# Reading a Nanobody Interface, Edit by Edit: A GntR-Family Regulator as Target

## The target and the starting pose

The target is a transcriptional regulator of the GntR family from Actinomycetes; the sequence shown may be one domain of it. GntR-family proteins are bacterial regulators that bind DNA.

Target sequence: MPRPAIEPPTPTGSTGLRLAPLDTSVDSHLQIKEVVYRRLVRAIVELELEPGRQLRERQLAEQMGVSKTPIREAIVRLEKEGLVTVAPYRGAIVRGYSHSDIREIYELRELLEGFCARRAAMQINDSDETDLRANVRRSRALLDQGATDDIPGLFDEFDRILYRQAAGHRIGGLLVELDLHLERLGNLTVGVPGRLDASVRQHEEIVTAITKRDPGAAEAACREHIRSVFADLINALPEQLTRISPA

The binder is a nanobody, a single antibody domain that reaches its target mainly through three loops, CDR1, CDR2 and CDR3.

Starting binder: QVQLVESGGGVVQAGGSLRLSCAASGSTESIIVMAWYRQAPGNVRRLVAAIYRGGTITNYEDSVRGRFTISRDNAENTVSLQMNSLKPEDTAIYYCNVKLKVVRGFYSSESWGQGTQVTVSS

Here is the predicted structure of the unmutated complex.
């Protein structure tokens, strides 16, 4: 028979720190704040809110069916993350990208993803290695068949397997932050002839180095791939984006 | 899936104007870029103009800049191309195109219209 409940212990150090229990009505508000924030992030990344767009708190509150408080709090977070600029007397403006912003984003991507490739060559488990090899074989097969619609999904899978090599590492959090910018830049890009072919080939080179357990070669191949992607991206951005950026 | 219906092509004298229109239906929430491409006989299909989801960022081929205007109506899910000061070298099949939000990097699904002939006679 289980015994009756044990009385909670008297707090030690009752003269020190004492935290009040959370208010459940505040918890409901915090959930709304997170929903608002995520919706605004998606709107910026998916270009509903373009670079240079002024964020009008009343308008956004009306459109989203919420008060202005969660809107303001979301904008503070967006500014901290570099998606919005807040200026005196002008309010919040969606940030664009300068050429140097894009270069810096891709330099960071190069370093972080290169690290993931290096770790993969050192310690990738058999299941993930099998998945990487299958991924590049499938990408190659689809490319050779001219059936390219599914290749971007295979590139996403490839990067997810690489990012898992940083699981439990602080770099993993940096990759998550970076990914929002990479998606947004991708949405701003039109027409890059030959990029699918180049990326399939470059992924094959990365996997070859990983399979050979050569960490230096894996890192170098991945960094070269990212530099190649940057070179194509920078030539495929709309002219107006580069003129908005210094704001 | 996104389906595209084009209209507005035809025959016009040099210096004249035409307006192309394209209506999108289906999963239109995913559309990031709406564009017009053209293909002259014996040539590859080339971008003429693109307009992004927010309606203010645009991209134009140099040879049409100042003469063509792309515009977008998100409520009607339509893209239009106003073509002014038309030249015989503008003669081509014009295709409506949409690019959906990226899956990874800068690749996404695209959808194409059937094409509409524009003929500019001297």
């Amino acid at each position: 028979m289980p015994r009756p409940a044990i009385e909670p212990p008297t707090p030690t150090g009752s003269t020190g720190l004492r935290l009040a229990p959370l208010d459940t009505s505040v918890d409901s508000h915090l959930q709304i704040k997170e929903v608002v924030y995520r919706r605004l992030v998606r709107a910026i990344v998916e270009l509903e809110l373009e670079p240079g767009r002024q964020l009008r708190e009343r308008q956004l509150a009306e459109q989203m069916g919420v008060s202005k408080t969660p809107i303001r709090e979301a904008i503070v977070r967006l500014e901290k993350e570099g998606l919005v600029t807040v200026a005196p007397y002008r309010g919040a403006i969606v940030r664009g990208y300068s050429h140097s912003d894009i270069r810096e984003i891709y330099e960071l991507r190069e370093l972080l993803e290169g690290f993931c490739a290096r770790r993969a060559a050192m310690q990738i488990n058999d299941s993930d290695e099998t998945d990487l090899r299958a991924n590049v074989r499938r990408s190659r097969a689809l490319l050779d068949q001219g059936a390219t619609d599914d290749i971007p999904g295979l590139f996403d899978e490839f990067d997810r397997i690489l990012y898992r090599q940083a699981a439990g590492h602080r770099i993993g959090g940096l990759l998550v932050e970076l990914d929002l910018h990479l998606e947004r830049l991708g949405n701003l890009t039109v027409g890059v002839p030959g990029r699918l072919d180049a990326s399939v080939r470059q992924h094959e080179e990365i996997v070859t180095a990983i399979t050979k357990r050569d960490p230096g070669a894996a890192e170098a191949a991945c960094r070269e791939h990212i530099r190649s992607v940057f070179a194509d991206l920078i030539n495929a951005l709309p002219e107006q984006l580069t003129r908005i950026s210094p704001a | 899936q996104v389906q595209l219906v084009e209209s507005g092509g035809g025959v016009v004298q040099a210096g004249g104007s035409l307006r192309l229109s394209c209506a999108a239906s289906g999963s239109t929430e995913s559309i990031i870029v709406m564009a017009w491409y053209r293909q002259a006989p014996g040539n590859v299909r080339r971008l003429v103009a693109a307009i992004y989801r927010g309606g203010t960022i645009t991209n134009y081929e140099d040879s049409v800049r100042g003469r063509f205007t792309i515009s977008r109506d998100n409520a009607e899910n339509t893209v239009s191309l106003q073509m002014n000061s038309l030249k015989p070298e503008d003669t081509a099949i014009y295709y409506c195109n949409v690019k959906l939000k990226v899956v990874r990097g800068f690749y996404s699904s695209e959808s194409w219209g059937q094409g509409t002939q524009v003929t500019v006679s001297s």

Residues are numbered sequentially along each chain, not by an antibody scheme. Structures and binding effects alike are computed, from a structure prediction model's judgment of the interface; none is measured.

In the starting pose, CDR2 lies along the target's acidic stretch E46 to E50 and reaches P238 and Q240. Binder R53 forms salt bridges with target E46 and E48, and binder I57 packs on E50, P51, P238 and Q240. CDR3 goes deeper. Its R104 sits among target acids E113, D159 and D179, while F106 rests on a greasy patch that includes V192, V229 and L233. CDR1 adds I32 and V33 near N187 and V190.

Each mutant below is built on the running best, meaning the best design so far, and is compared with it.

## CDR2 and CDR3 against the acidic surface

The first mutant carries G54R/I57V/R104Y. In CDR2, G54 pairs backbone to backbone with target L47, and I57 packs as described above. In CDR3, R104 forms salt bridges with E113, D159 and D179 and hydrogen-bonds to Y163. In comparison to the running best, the binder carrying G54R/I57V/R104Y shows a large predicted loss of affinity for the target. The model gives no trustworthy placement for the new side chains, so there are no new contacts to read. Losing the positive charge at 104 probably hurts, but the three edits cannot be separated. The starting design remains the running best.

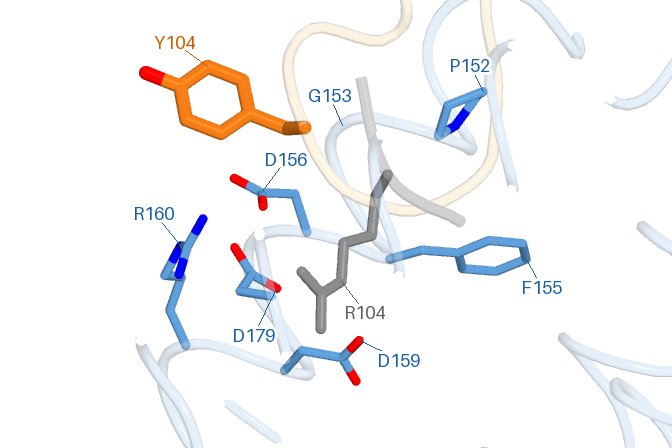
Close-up of R104Y, with the variant laid onto the earlier design's pose: the old side chain is gray, the new one orange, and target residues P152, G153, F155, D156, D159, R160 and D179 are blue. Each close-up shows one of several predicted models, with close polar atoms joined by dashes; the text follows the consensus of the predictions, so the two can differ.

Next comes K101T, in CDR3. K101 packs on target E46 and forms a salt bridge with it. K101T on the binder: predicted binding down vs. the running best. T101 makes only slight contact with E46 and N187, and R53 also loses its salt bridge with E48. A likely reason is charge: threonine is neutral and cannot replace lysine's attraction to an acid. The edit is dropped.

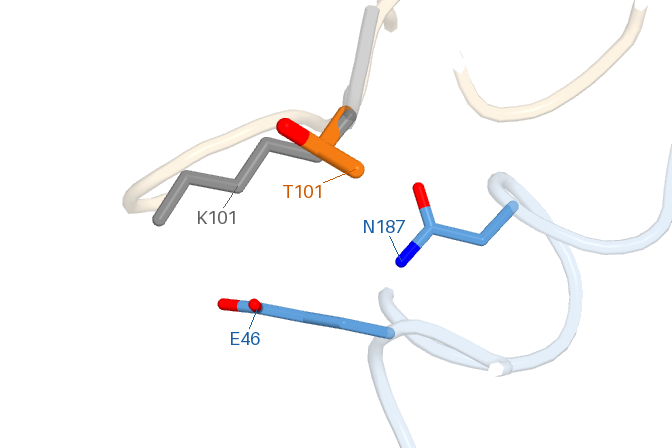
Close-up of K101T with target residues E46 and N187.

K99I is also in CDR3. The side chain of K99 hydrogen-bonds to the backbone of target G186 and T189. In simulations of the complex with the target, the K99I variant binds far less favorably than the running best. The new pose is too uncertain to supply contacts. Isoleucine's side chain cannot hydrogen-bond, which plausibly explains much of the loss. K99 stays.

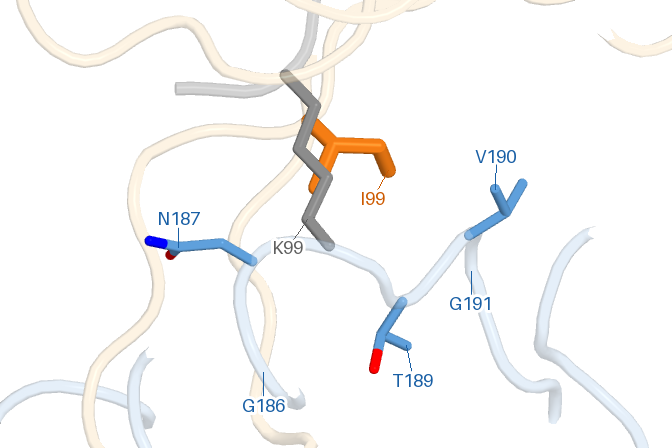
Close-up of K99I with target residues G186, N187, T189, V190 and G191.

Y107R sits near the end of CDR3. Y107 packs on target P152, R195 and L196, and its side chain hydrogen-bonds to the backbone of R195. Y107R was evaluated for its effect on binding to the target, and the predicted call is unfavorable. R107 finds no steady partner, and nearby V103 loses its packing on P152. Arginine probably gives up the aromatic packing that tyrosine offers here. Y107 is kept.

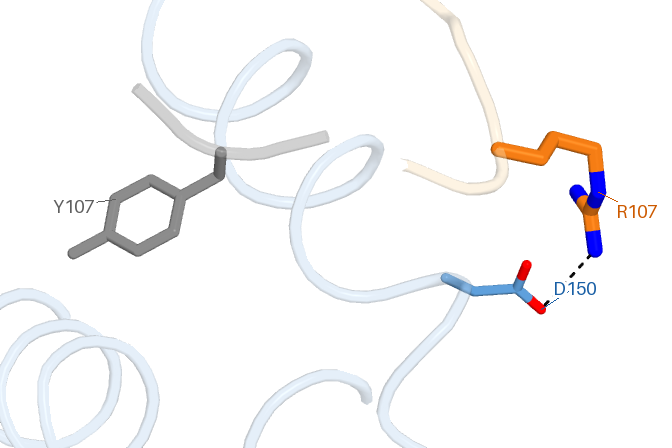
Close-up of Y107R, with the old binder laid onto the new pose and target residue D150 drawn.

The next mutant combines R53Y/G54P/V102I. In CDR2, R53 forms salt bridges with E46 and E48, and G54 makes backbone hydrogen bonds to L47 and E50. In CDR3, V102 packs on E183, G186 and N187. With R53Y/G54P/V102I, the binder may well bind the target much less avidly, by the model's estimate. Again no reliable new contacts emerge. Proline lacks the backbone N–H that glycine has, so G54P may disturb the pairing there, though the blame cannot be divided among the three. The running best is still the starting design.

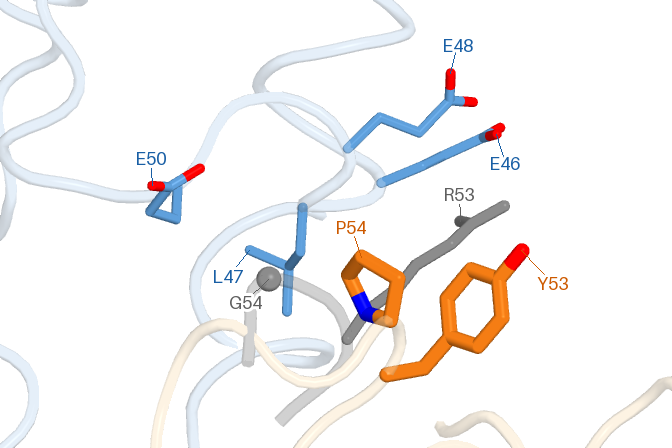
Close-up of R53Y and G54P with target residues E46, L47, E48 and E50.

## CDR1 and the arginine among the acids

V33I turns to CDR1, where V33 packs on target V190. In comparison to the running best, the binder carrying V33I shows a predicted gain in affinity for the target. I33 packs on the same valine, while R104 no longer packs on F155. The slightly larger hydrophobic side chain may fill the space beside V190 better. V33I is carried forward into the new running best.

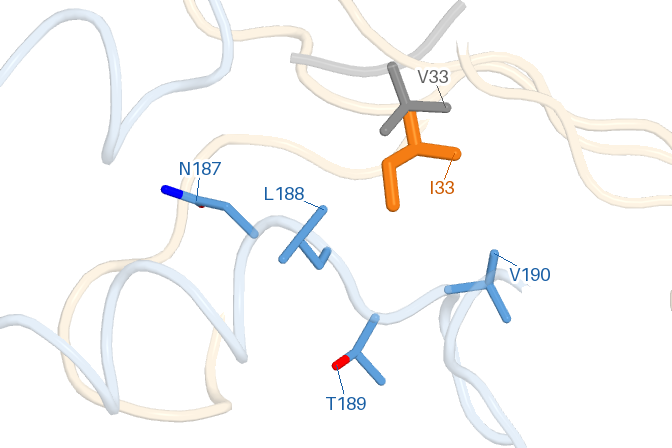
Close-up of V33I with target residues N187, L188, T189 and V190.

R104K returns to CDR3. In the current pose R104 packs on D156 and D159 and forms salt bridges with D156, D159 and D179. R104K on the binder: predicted binding flat vs. the running best. K104 makes only light contact with D156, so the contacts by themselves do not explain the even result. Lysine does keep the positive charge, which may be enough among so many acids. The edit is not carried forward.

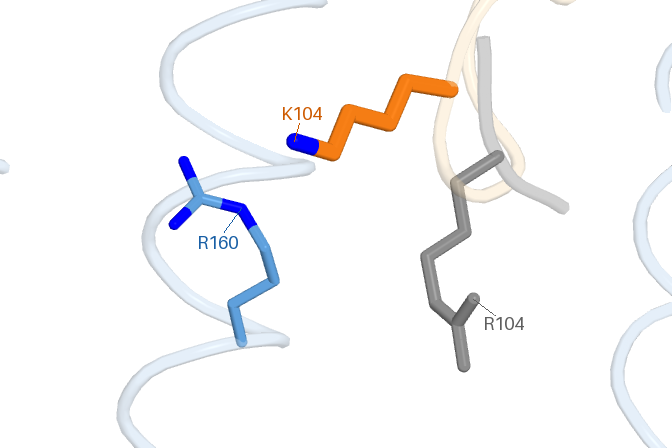
Close-up of R104K, with the old binder laid onto the new pose and target residue R160 drawn.

The following mutant changes all three loops: I32N/T58L/R104H. I32 packs on E46 and N187, T58 makes a backbone hydrogen bond to Q240, and R104 holds its acidic partners. In simulations of the complex with the target, the I32N/T58L/R104H variant binds far less favorably than the running best. N32 hydrogen-bonds through its side chain to the backbone of N187, L58 packs on P238 and L241, and H104 merely packs on D156. R53 also loses its contacts with E46. Histidine is usually mostly neutral, so weaker charge pairing at 104 is a plausible part of the loss, but the edits are not isolated. None is kept.

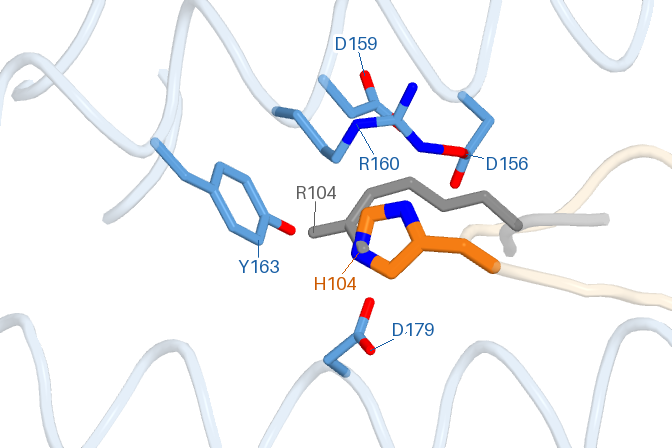
Close-up of R104H with target residues D156, D159, R160, Y163 and D179.

## The greasy patch and the CDR2 rim

F106M is in CDR3. F106 packs on target G186, T189, R195, V229 and L233. F106M was evaluated for its effect on binding to the target, and the predicted call is favorable. M106 packs on T189, V192, R195 and L233, and R104 regains its packing on F155. Methionine is hydrophobic but more flexible than phenylalanine, which may help it settle into this patch. F106M joins V33I in the running best.

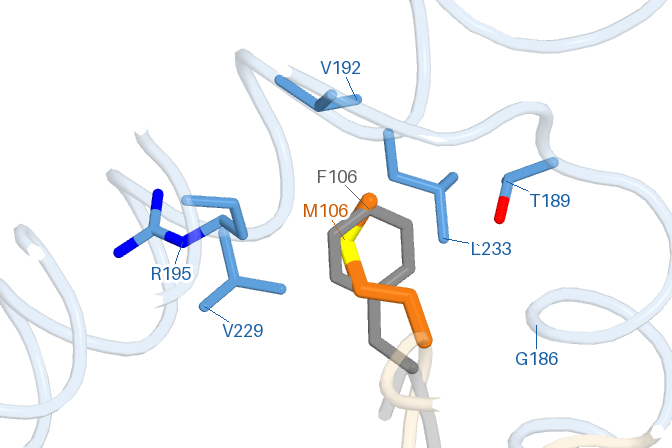
Close-up of F106M with target residues G186, T189, V192, R195, V229 and L233.

Now Y52R/G55N/V102S. In CDR2, Y52 packs on L188 and P238 and its side chain hydrogen-bonds to the backbone of L188, while G55 makes a backbone hydrogen bond to E50. In CDR3, V102 packs on E183, G186 and N187 and makes a backbone hydrogen bond to N187. With Y52R/G55N/V102S, the binder may well bind the target more avidly, the model predicts. R52 keeps the bond to L188 and packs on L47 and P238; N55 touches E50 only lightly; S102 keeps its backbone bond to N187. Elsewhere, N59 gains a side-chain hydrogen bond to the backbone of L237, and R104 a salt bridge with E113. Added positive charge near an acidic stretch may help, but the credit belongs to the set. All three edits are carried forward.

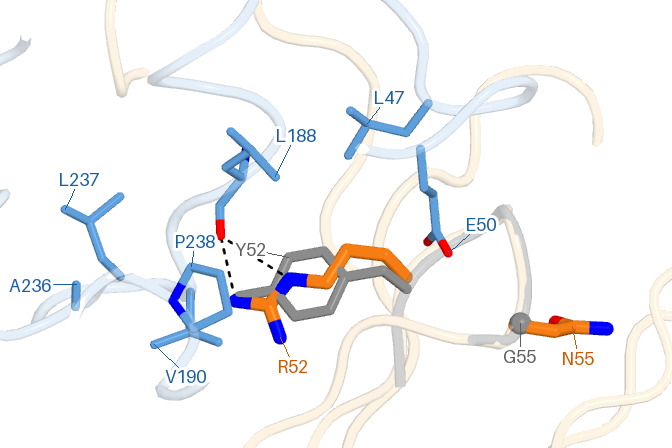
Close-up of Y52R and G55N with target residues L47, E50, L188, V190, A236, L237 and P238.

E110N lies at the far end of CDR3, where E110 only grazes D149 and G191. In comparison to the running best, the binder carrying E110N shows a predicted loss of affinity for the target. N110 grazes D149 alone, and K99 no longer packs on V190. These small changes do not clearly explain the result. E110 stays.

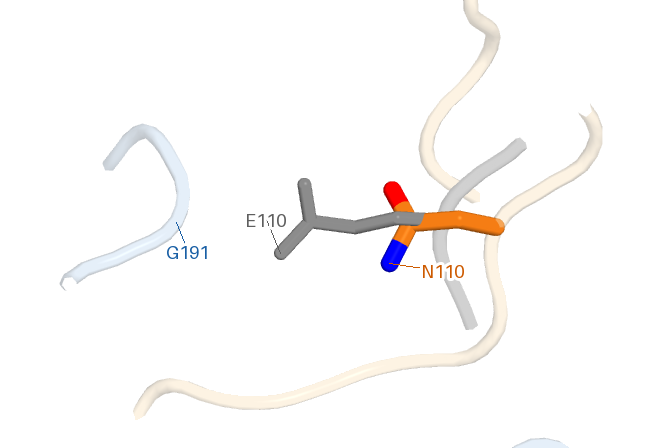
Close-up of E110N with target residue G191.

## CDR1, CDR3 and CDR2 revisited

I33P revisits CDR1, where I33 packs on V190. I33P on the binder: predicted binding sharply down vs. the running best. P33 makes only glancing contact with N187 and T189, R53 loses its bond to the backbone of E46, and Y107 no longer packs on P152. Proline's rigid ring probably suits this position poorly. I33 remains.

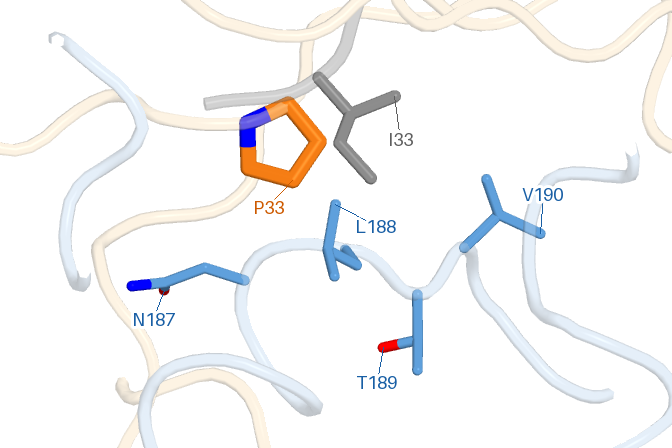
Close-up of I33P with target residues N187, L188, T189 and V190.

R104F tests position 104 on its own. R104 now forms salt bridges with E113, D159 and D179 and hydrogen-bonds to Y163. In simulations of the complex with the target, the R104F variant binds far less favorably than the running best. F104 packs only on D156, and CDR2 loses hydrogen bonds made by R53, G54 and N59. An uncharged ring cannot balance the surrounding acids, a likely reason for the drop. R104 is retained.

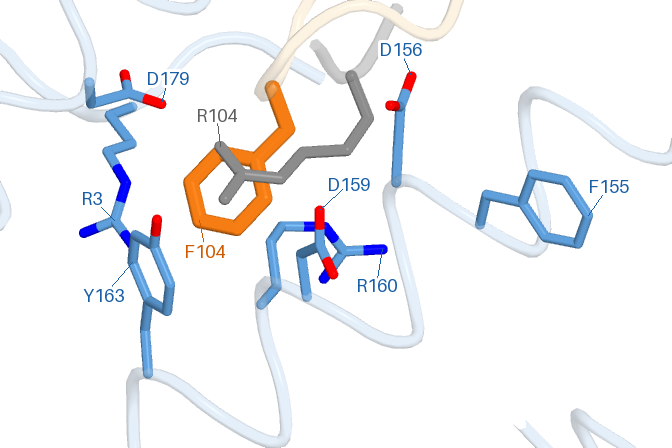
Close-up of R104F with target residues R3, F155, D156, D159, R160, Y163 and D179.

R53H does the same for position 53, where R53 forms salt bridges with E46 and E48 and packs on L47. R53H was evaluated for its effect on binding to the target, and the predicted call is unfavorable. H53 packs on E48 but has no salt bridge, and G54 loses its backbone bond to E50. V103 and G105 pick up new contacts, with D156 and L182, that do not make up the difference. Histidine's weaker positive charge is the probable cause. The edit is dropped.

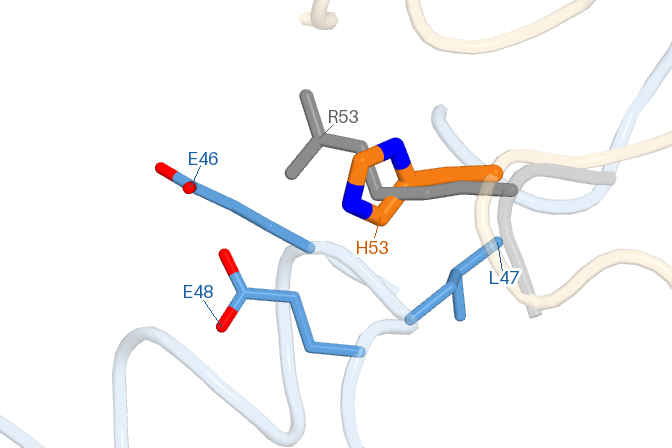
Close-up of R53H with target residues E46, L47 and E48.

I57Y is in CDR2. I57 packs on E50, P51, P238 and Q240 and makes a backbone hydrogen bond to E50. With I57Y, the binder may well bind the target much less avidly, according to the model. Y57 keeps the backbone bond but shifts its packing to T242, where its side chain also hydrogen-bonds to the backbone. R52 loses its packing on L47 and P238. Tyrosine is probably too bulky for the place isoleucine fills. I57 stays.

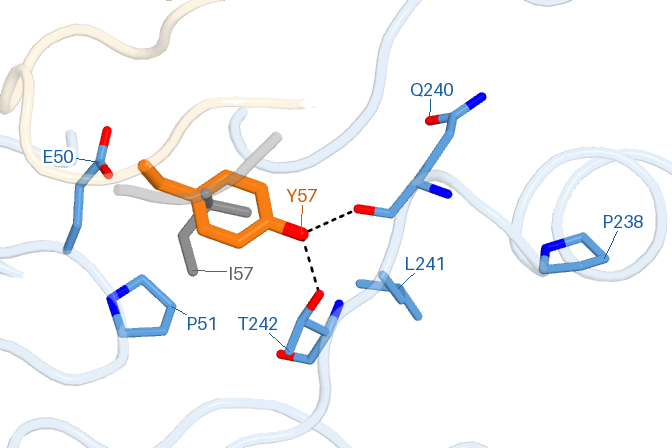
Close-up of I57Y with target residues E50, P51, P238, Q240, L241 and T242.

The overall best is therefore the design carrying V33I, F106M and Y52R/G55N/V102S, with a predicted affinity far better than the start.

Final binder: QVQLVESGGGVVQAGGSLRLSCAASGSTESIIIMAWYRQAPGNVRRLVAAIRRGNTITNYEDSVRGRFTISRDNAENTVSLQMNSLKPEDTAIYYCNVKLKSVRGMYSSESWGQGTQVTVSS

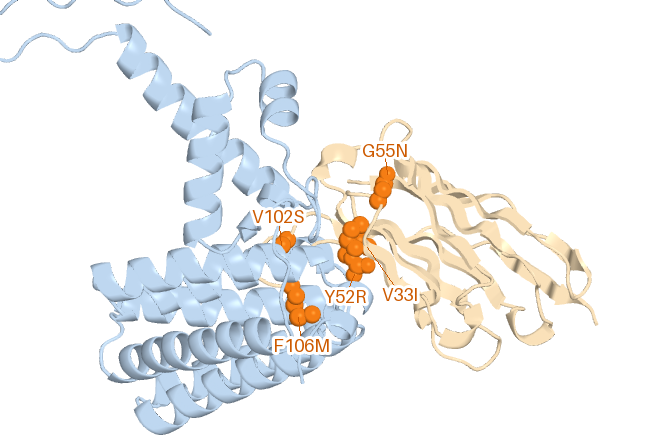
The whole final complex, target pale blue and binder pale orange, with the side chains that differ from the start as orange spheres.

## What this target wants from a binder

The predictions favor positive charge facing the target's acids. At 104, arginine and lysine come out even, while phenylalanine alone fails badly; tyrosine and histidine also fail, though in combinations. Arginine at 53 and lysine at 101 face E46, and neutral or weakly charged replacements are predicted to cost affinity. Lysine at 99 matters for its hydrogen bonds to the backbone of G186 and T189.

Between these charges, the predictions favor hydrophobic side chains of the right shape: isoleucine at 33 against V190, isoleucine at 57 against P51 and P238, and methionine at 106 on the greasy patch. Tyrosine suits 107, where it packs and hydrogen-bonds. Avoid proline at 33 and tyrosine at 57.

Some lessons stay tentative. Arginine at 52, asparagine at 55 and serine at 102 are favored only as a set. Glycine at 54 appears worth keeping for its backbone bonds, but its replacements were never tested alone. Glutamate at 110 is favored over asparagine for reasons the contacts leave unclear.